User: The target is methylmalonyl-CoA epimerase from an unclassified Candidatus Tectomicrobia organism.

Target sequence: MFKEVHHIGIAAADMEAALRLYVEGAGARLIGREPSRDGTMEIAMLWLGNAFLEILAPRQGESAIRKFIERRGEGLHHVAYEVADIEGEFARLKSAGCELIDEKPRPGAMGSTIAFLKPKSTGGVLWELVVPGAGERKG

Starting nanobody sequence: QVQLQESGGGLVQPGGSLRLSCAASGSTFIFNEMGWYRQAPGKQRELVAAITIDGNPYYADSVKGRFTISRDNAKNTVYLQMNSLKPEDTAVYYCTAFNYYRKSDYWGQGTQVTVSS

The predicted pose of the binder on its target:
């Protein structure tokens, strides 16, 4: 079962403009900023005190986030739910008739493991399952 | 108990420089983000600069090109080099740190920076 909302994914055409709005405007705390694994988008993780915001912005070239913005505009992209056992939850949702975008869980930002479900199966909301990375570094 | 201790604040003339330091104690982990906020009298607290564990910085527009943030992960310490200081940089500067996995946010007590003739 889902433990909690981990983050809200937000599509933005321009990362710097989004960071000005959320960090300077809303007081969100910038926690991490990295390119996606395929290099097609930049991902920023922000903290608001009870959940994260994940800003997704296109880099040069084609990307899923650029296509999303072209079709739907900037705005809410997905909700990510933290789960303890992503393989088990993936199998359970598949058996319950949910359609999966990913055939299996895959690496995500900040050392996470993620999987997406098709919005048609989840009431029009793009669902992400996430296991946050365990990579706390010791000093 | 995690504690953040700022140092390096003080009085400086316009155009001058200061270097702030902030050391974390009581932590067995390296923070995912460390940074600096400031608050001038009668104003809201605002971001100055932040830096990720991998060294990727972010700067508020008001300080870009004048301030440089850096960190030393082995010492759990963050630095702010402040050059070309202006009277509008006068504020209390707060060190901050965040651990993503614990969802924990830490703040120092602040250090005064005053830029005045």
């Amino acid at each position: 079962m889902f433990k909690e909302v981990h983050h809200i994914g937000i599509a933005a055409a321009d990362m710097e403009a989004a960071l000005r709005l959320y960090v300077e405007g809303a007081g969100a705390r910038l926690i991490g900023r990295e390119p996606s694994r395929d290099g097609t988008m930049e991902i920023a993780m922000l903290w608001l005190g009870n959940a994260f915001l994940e800003i997704l912005a296109p880099r040069q070239g084609e990307s899923a986030i650029r296509k999303f913005i072209e079709r739907r505009g900037e705005g809410l992209h997905h909700v990510a739910y933290e789960v303890a056992d992503i393989e088990g939850e993936f199998a359970r949702l598949k058996s319950a008739g949910c359609e999966l975008i990913d055939e299996k869980p895959r690496p995500g930002a900040m050392g996470s493991t993620i999987a997406f479900l098709k919005p048609k199966s989840t009431g029009g909301v793009l669902w992400e399952l996430v296991v946050p990375g365990a990579g706390e570094r010791k000093g | 108990q995690v504690q953040l201790q700022e140092s390096g604040g003080g009085l400086v003339q316009p155009g001058g420089s200061l270097r702030l330091s902030c050391a974390a104690s009581g932590s067995t982990f390296i923070f995912n983000e460390m940074g600096w906020y400031r608050q001038a009298p009668g104003k809201q607290r605002e971001l100055v600069a932040a830096i990720t564990i991998d060294g990727n910085p972010y700067y508020a527009d008001s300080v870009k090109g004048r301030f440089t943030i850096s960190r030393d992960n082995a010492k759990n310490t963050v630095y702010l080099q402040m050059n070309s200081l202006k009277p509008e940089d006068t504020a209390v500067y707060y060190c901050t740190a965040f651990n993503y996995y614990r969802k924990s946010d830490y703040w120092g007590q602040g250090t005064q920076v005053t830029v005045s003739s």

Expert: However plausible, the structures and binding effects described here are computed, not measured.

User: The first design mutates binder tyrosine 58 to glycine in CDR2. The tyrosine rests against target Leu19 and Leu30 and hydrogen-bonds to Glu24. What happens?

Expert: It is a poorer predicted binder than the starting design, which remains the baseline. Gly58 makes no lasting contact, and a new hydrogen bond from binder Tyr101 to the target's Met110 backbone apparently cannot make up for the missing side chain.

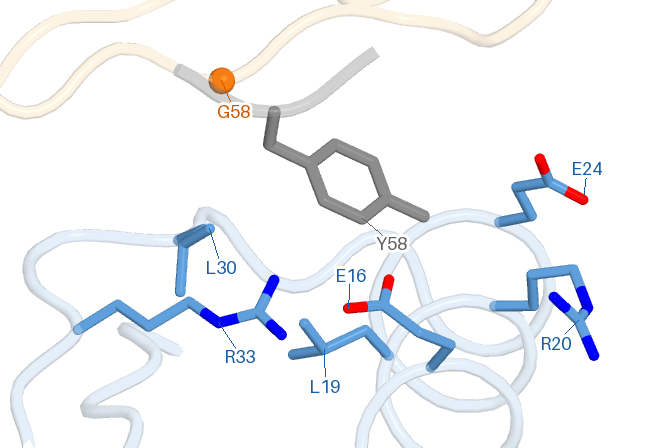
Tyrosine 58 to glycine, with the old side chain gray, the new residue orange, and target residues including Leu19, Glu24 and Leu30 blue. Each close-up shows one of several predicted models, with close polar atoms joined by dashes; the text follows the consensus of the predictions, so the two can differ.

User: What about isoleucine 30 to leucine in CDR1 with isoleucine 53 to proline in CDR2? Both isoleucines touch target Arg137, and Ile30 also hydrogen-bonds to it backbone to backbone and contacts Lys138 and Gly139.

Expert: The predicted effect is strongly negative. No reliable binding pose emerges. Proline may distort CDR2, but either mutation could be responsible.

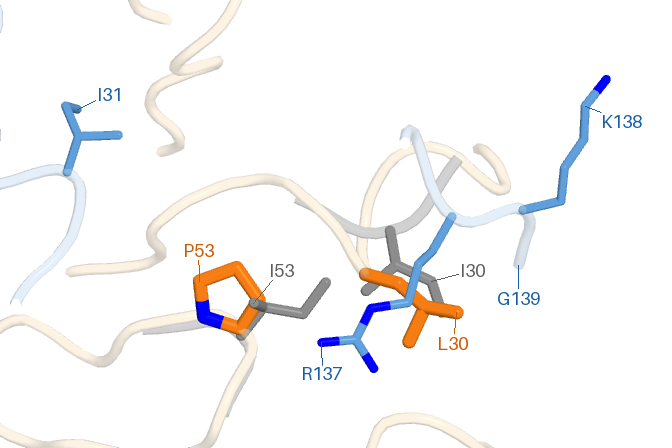
Isoleucine 30 to leucine and isoleucine 53 to proline, overlaid on the baseline pose near target Arg137, Lys138 and Gly139.

User: And tyrosine 58 to aspartate, replacing the ring that meets target Leu19, Leu30 and Glu24?

Expert: This is a far poorer predicted binder, with no dependable placement on the target. A short, charged side chain probably suits neither the hydrophobic leucines nor the acidic Glu24.

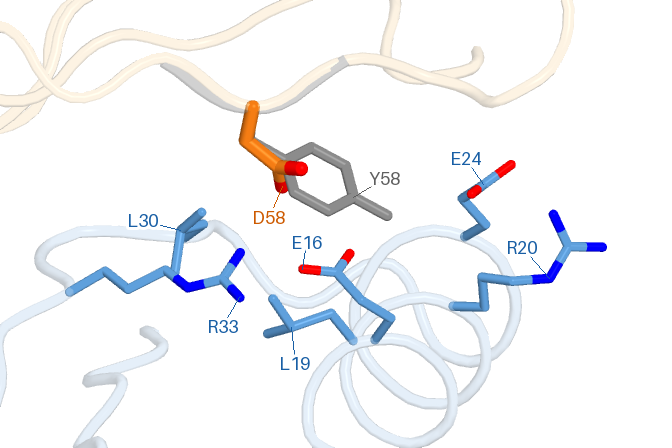
Tyrosine 58 to aspartate, overlaid on the baseline pose near target Leu19, Glu24 and Leu30.

User: In CDR3, Tyr100 hydrogen-bonds to target His6 and nestles against it, Ile31, Phe52 and Met110. How does tyrosine 100 to glutamine fare?

Expert: The mutation has a large negative predicted effect, leaving the pose uncertain. Glutamine can form hydrogen bonds, but likely cannot fill this mostly hydrophobic site as a ring does.

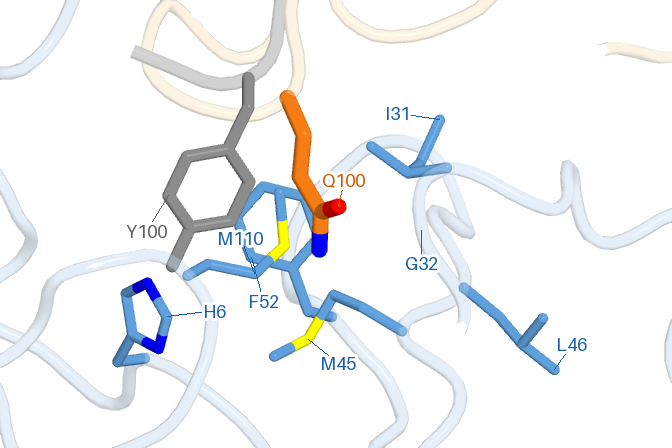
Tyrosine 100 to glutamine, overlaid on the baseline pose near target His6, Ile31, Phe52 and Met110.

User: Asn32 in CDR1 only grazes target Ile31 and Met110. What does asparagine 32 to proline do?

Expert: It gives a much poorer predicted binder with no convincing pose. Such faint contacts do not explain the loss, though proline's rigid backbone might reshape the loop.

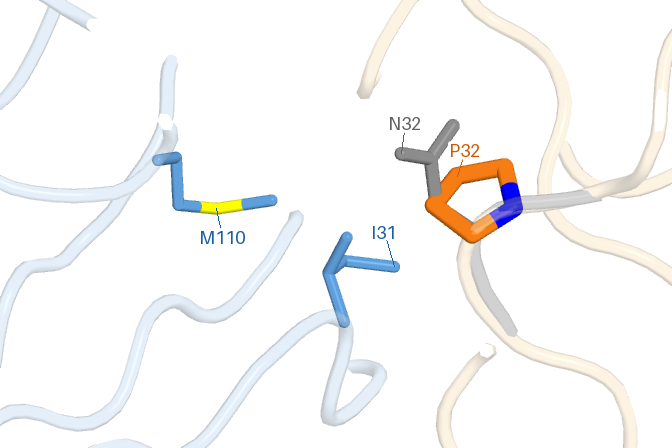
Asparagine 32 to proline, overlaid on the baseline pose near target Ile31 and Met110.

User: What about tyrosine 100 to arginine, where the ring meets target His6, Ile31, Phe52 and Met110?

Expert: The predicted effect is strongly negative, and no new contacts can be trusted. Arginine is large, but its charge and flexibility probably make it a poor substitute for an aromatic ring here.

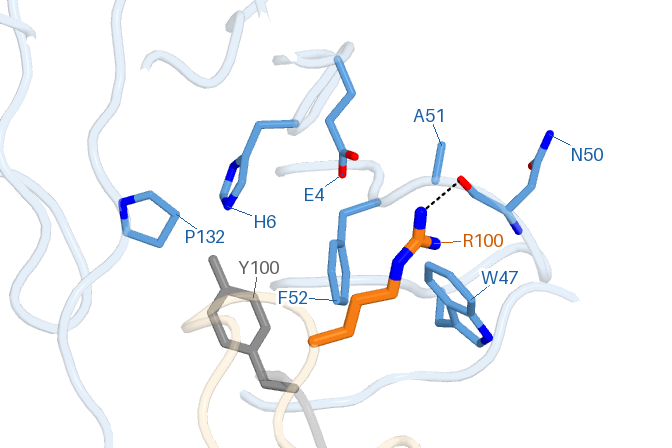
Tyrosine 100 to arginine, with target Glu4, His6, Trp47 and Phe52.

User: And isoleucine 53 to valine, at the CDR2 position that leans on target Arg137?

Expert: The predicted effect is neutral, so the baseline stays. Val53 still touches Arg137, suggesting that the smaller branched side chain suffices. Elsewhere, binder Tyr100 gains contact with target Met45, and binder Tyr101 hydrogen-bonds to the target's Met110 backbone.

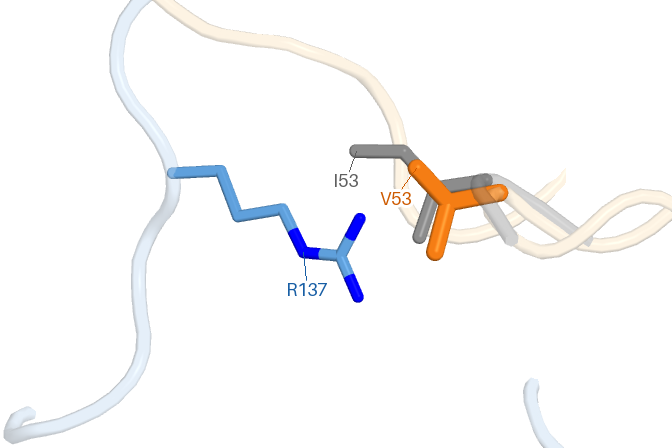
Isoleucine 53 to valine beside target Arg137.

User: The next design combines threonine 28 to glutamate in CDR1 with tyrosine 100 to asparagine. Thr28 shares a backbone hydrogen bond with target Gly139, while Tyr100 sits by target His6 and Phe52. What is the result?

Expert: It is a far poorer predicted binder, lacking a trustworthy pose. The mutations are not separated, although the result fits the other losses of the Tyr100 ring.

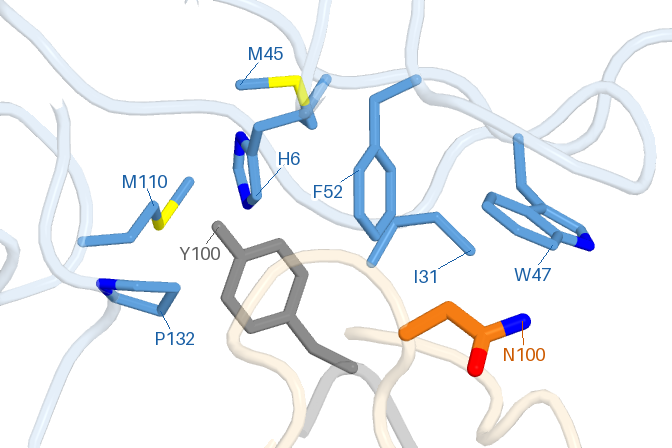
Tyrosine 100 to asparagine, with target His6, Ile31, Phe52 and Met110.

User: How about aspartate 54 to asparagine in CDR2 with aspartate 105 to glutamate in CDR3? The aspartates form salt bridges with target Arg137 and Arg29, respectively.

Expert: The predicted effect is positive, and both mutations enter the baseline. Asn54 has no persistent contact, while Glu105 keeps the bridge to Arg29 and also lies against it. Binder Glu33 now presses on that arginine too, and binder Asn56 hydrogen-bonds to the backbone of target Arg33. Glutamate's longer reach may help, but neither mutation can be credited alone.

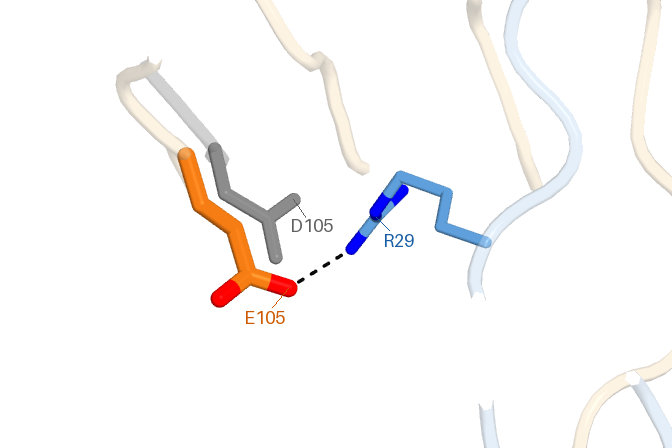
Aspartate 105 to glutamate beside target Arg29.

User: Phe98 in CDR3 sits among target Arg29, Ile31, Trp47 and Phe52. What follows from phenylalanine 98 to isoleucine?

Expert: The design is a much poorer predicted binder, and its placement is unresolved. Hydrophobicity alone seems insufficient, perhaps because the arginine and aromatic residues favor a broad, flat partner.

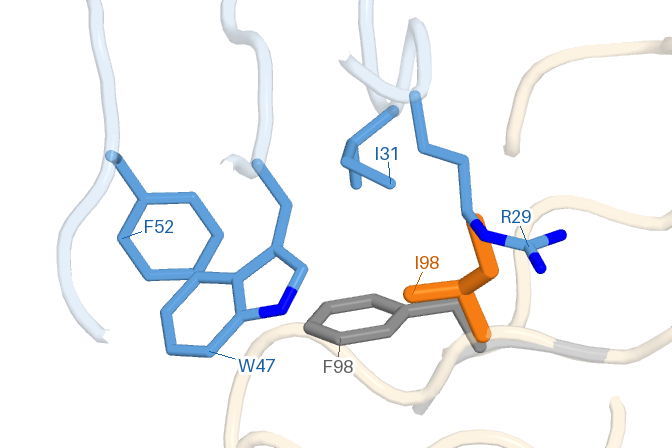
Phenylalanine 98 to isoleucine, overlaid on the baseline pose near target Arg29, Ile31, Trp47 and Phe52.

User: In this baseline, binder Asn32 makes no consistent target contact. What about asparagine 32 to aspartate?

Expert: This is a better predicted binder and becomes the baseline. Asp32 just brushes target Ile31 and Met110. Binder Thr96 gains packing against target Arg29, while binder Tyr101 loses contact with target Gly135. These small shifts do not clearly explain the gain.

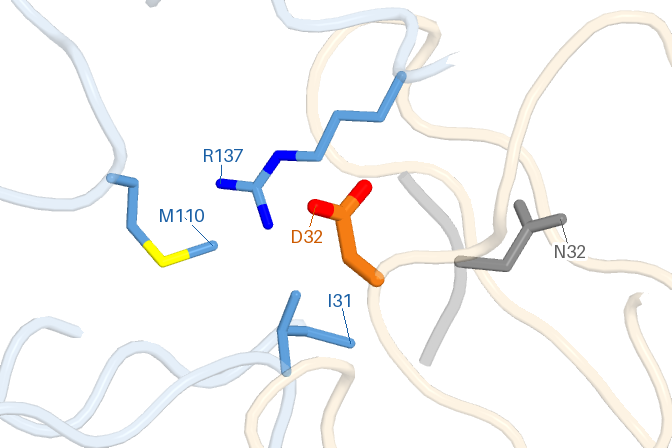
Asparagine 32 to aspartate, with target Ile31, Met110 and Arg137.

User: Next come isoleucine 30 to glutamate and phenylalanine 98 to aspartate together. Ile30 touches target Arg137, and Phe98 meets target Arg29, Ile31, Trp47 and Phe52. How does that fare?

Expert: The pair has a large negative predicted effect, with no credible pose. Burying a charge in place of Phe98 is plausibly costly, but the mutation at position 30 may contribute too.

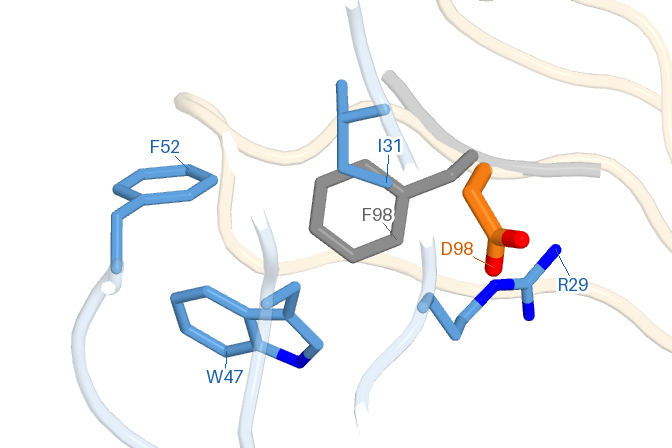
Phenylalanine 98 to aspartate, overlaid on the baseline pose near target Arg29, Ile31, Trp47 and Phe52.

User: Glu33 in CDR1 forms a salt bridge with target Arg29 and lies against it and Ile31. What does glutamate 33 to alanine do?

Expert: Its predicted effect is positive, so it joins the baseline. Ala33 keeps only the Ile31 contact. Target Leu30 now meets binder Thr52 instead of Tyr58, and binder Asp61 regains a salt bridge with target Arg20. With binder Glu105 already pairing with Arg29, Glu33 may be dispensable, and a smaller residue may let the surfaces settle together.

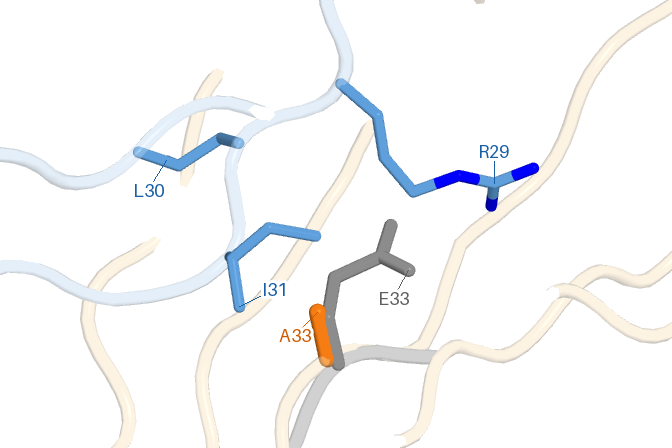
Glutamate 33 to alanine, with target Arg29, Leu30 and Ile31.

User: Binder Tyr58 now touches target Leu19, Val23 and Glu24, still hydrogen-bonding to the glutamate. What about tyrosine 58 to leucine?

Expert: Predicted binding is essentially unchanged, and the baseline keeps tyrosine. Leu58 contacts target Val23 and Leu30. Taken with glycine and aspartate, this suggests that hydrophobic bulk matters more here than the hydrogen bond.

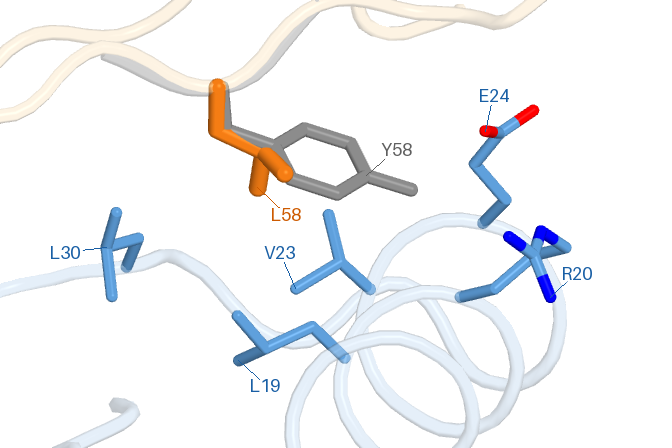
Tyrosine 58 to leucine, with target Leu19, Val23, Glu24 and Leu30.

User: And aspartate 32 to isoleucine? The aspartate lightly touches target Ile31, Met110 and Arg137.

Expert: The result is a far poorer predicted binder. Yet Ile32 rests against target Ile31 and Met110 and makes a backbone hydrogen bond to Glu136, while binder Glu105 reaches target Trp47. The added contacts do not explain the loss. Given the proline result, this loop position may need a small polar residue.

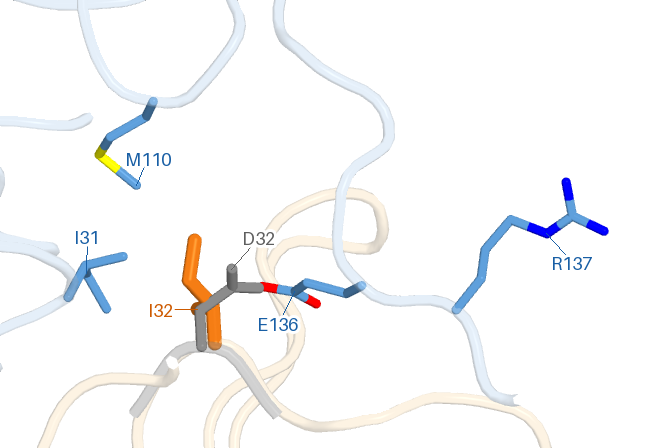
Aspartate 32 to isoleucine, with target Ile31, Met110, Glu136 and Arg137.

User: Lys103 in CDR3 forms salt bridges with target Glu4 and Glu82 and lies along Trp47 and Phe52. What happens with lysine 103 to leucine?

Expert: The predicted effect is strongly negative, and the pose becomes unreliable. Lysine probably serves both the aromatics, with its hydrocarbon stem, and the glutamates, with a charged tip that leucine lacks.

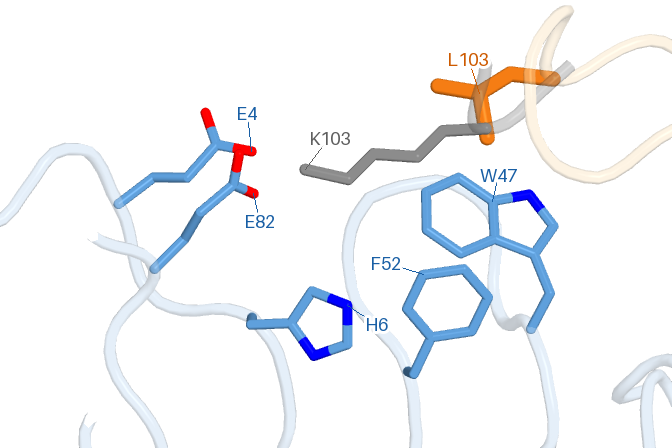
Lysine 103 to leucine, overlaid on the baseline pose near target Glu4, Trp47, Phe52 and Glu82.

User: Which design is best overall?

Expert: It is the one carrying asparagine 32 to aspartate, glutamate 33 to alanine, aspartate 54 to asparagine and aspartate 105 to glutamate. It is a far better predicted binder than the start, with a confidently modelled interface.

Final sequence: QVQLQESGGGLVQPGGSLRLSCAASGSTFIFDAMGWYRQAPGKQRELVAAITINGNPYYADSVKGRFTISRDNAKNTVYLQMNSLKPEDTAVYYCTAFNYYRKSEYWGQGTQVTVSS

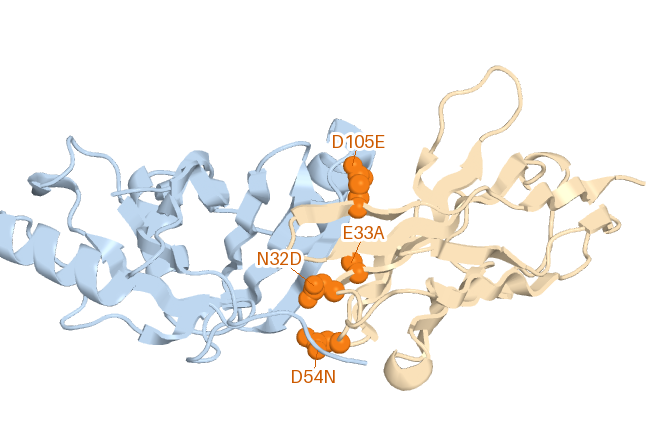
The whole final complex, with the target pale blue, the binder pale orange and the mutated side chains as orange spheres.

User: What does this target want from a binder?

Expert: The predictions favor an interface centered on CDR3, with aromatic rings at binder positions 98 and 100 against the target surface around Ile31 and Phe52. They also favor lysine at 103, reaching across target Trp47 to Glu4 and Glu82. The best design pairs binder Glu105 with target Arg29, though that mutation's benefit is seen only alongside binder Asn54.

Elsewhere on the binder, they favor aspartate at 32, a small residue such as alanine at 33, and tyrosine or leucine at 58 against the target helix bearing Val23. Isoleucine or valine at 53 suits target Arg137.

They disfavor replacing either of those CDR3 rings, leucine at 103, proline or isoleucine at 32, and glycine or aspartate at 58. Extra contacts alone do not ensure better predicted binding, and not every salt bridge needs keeping.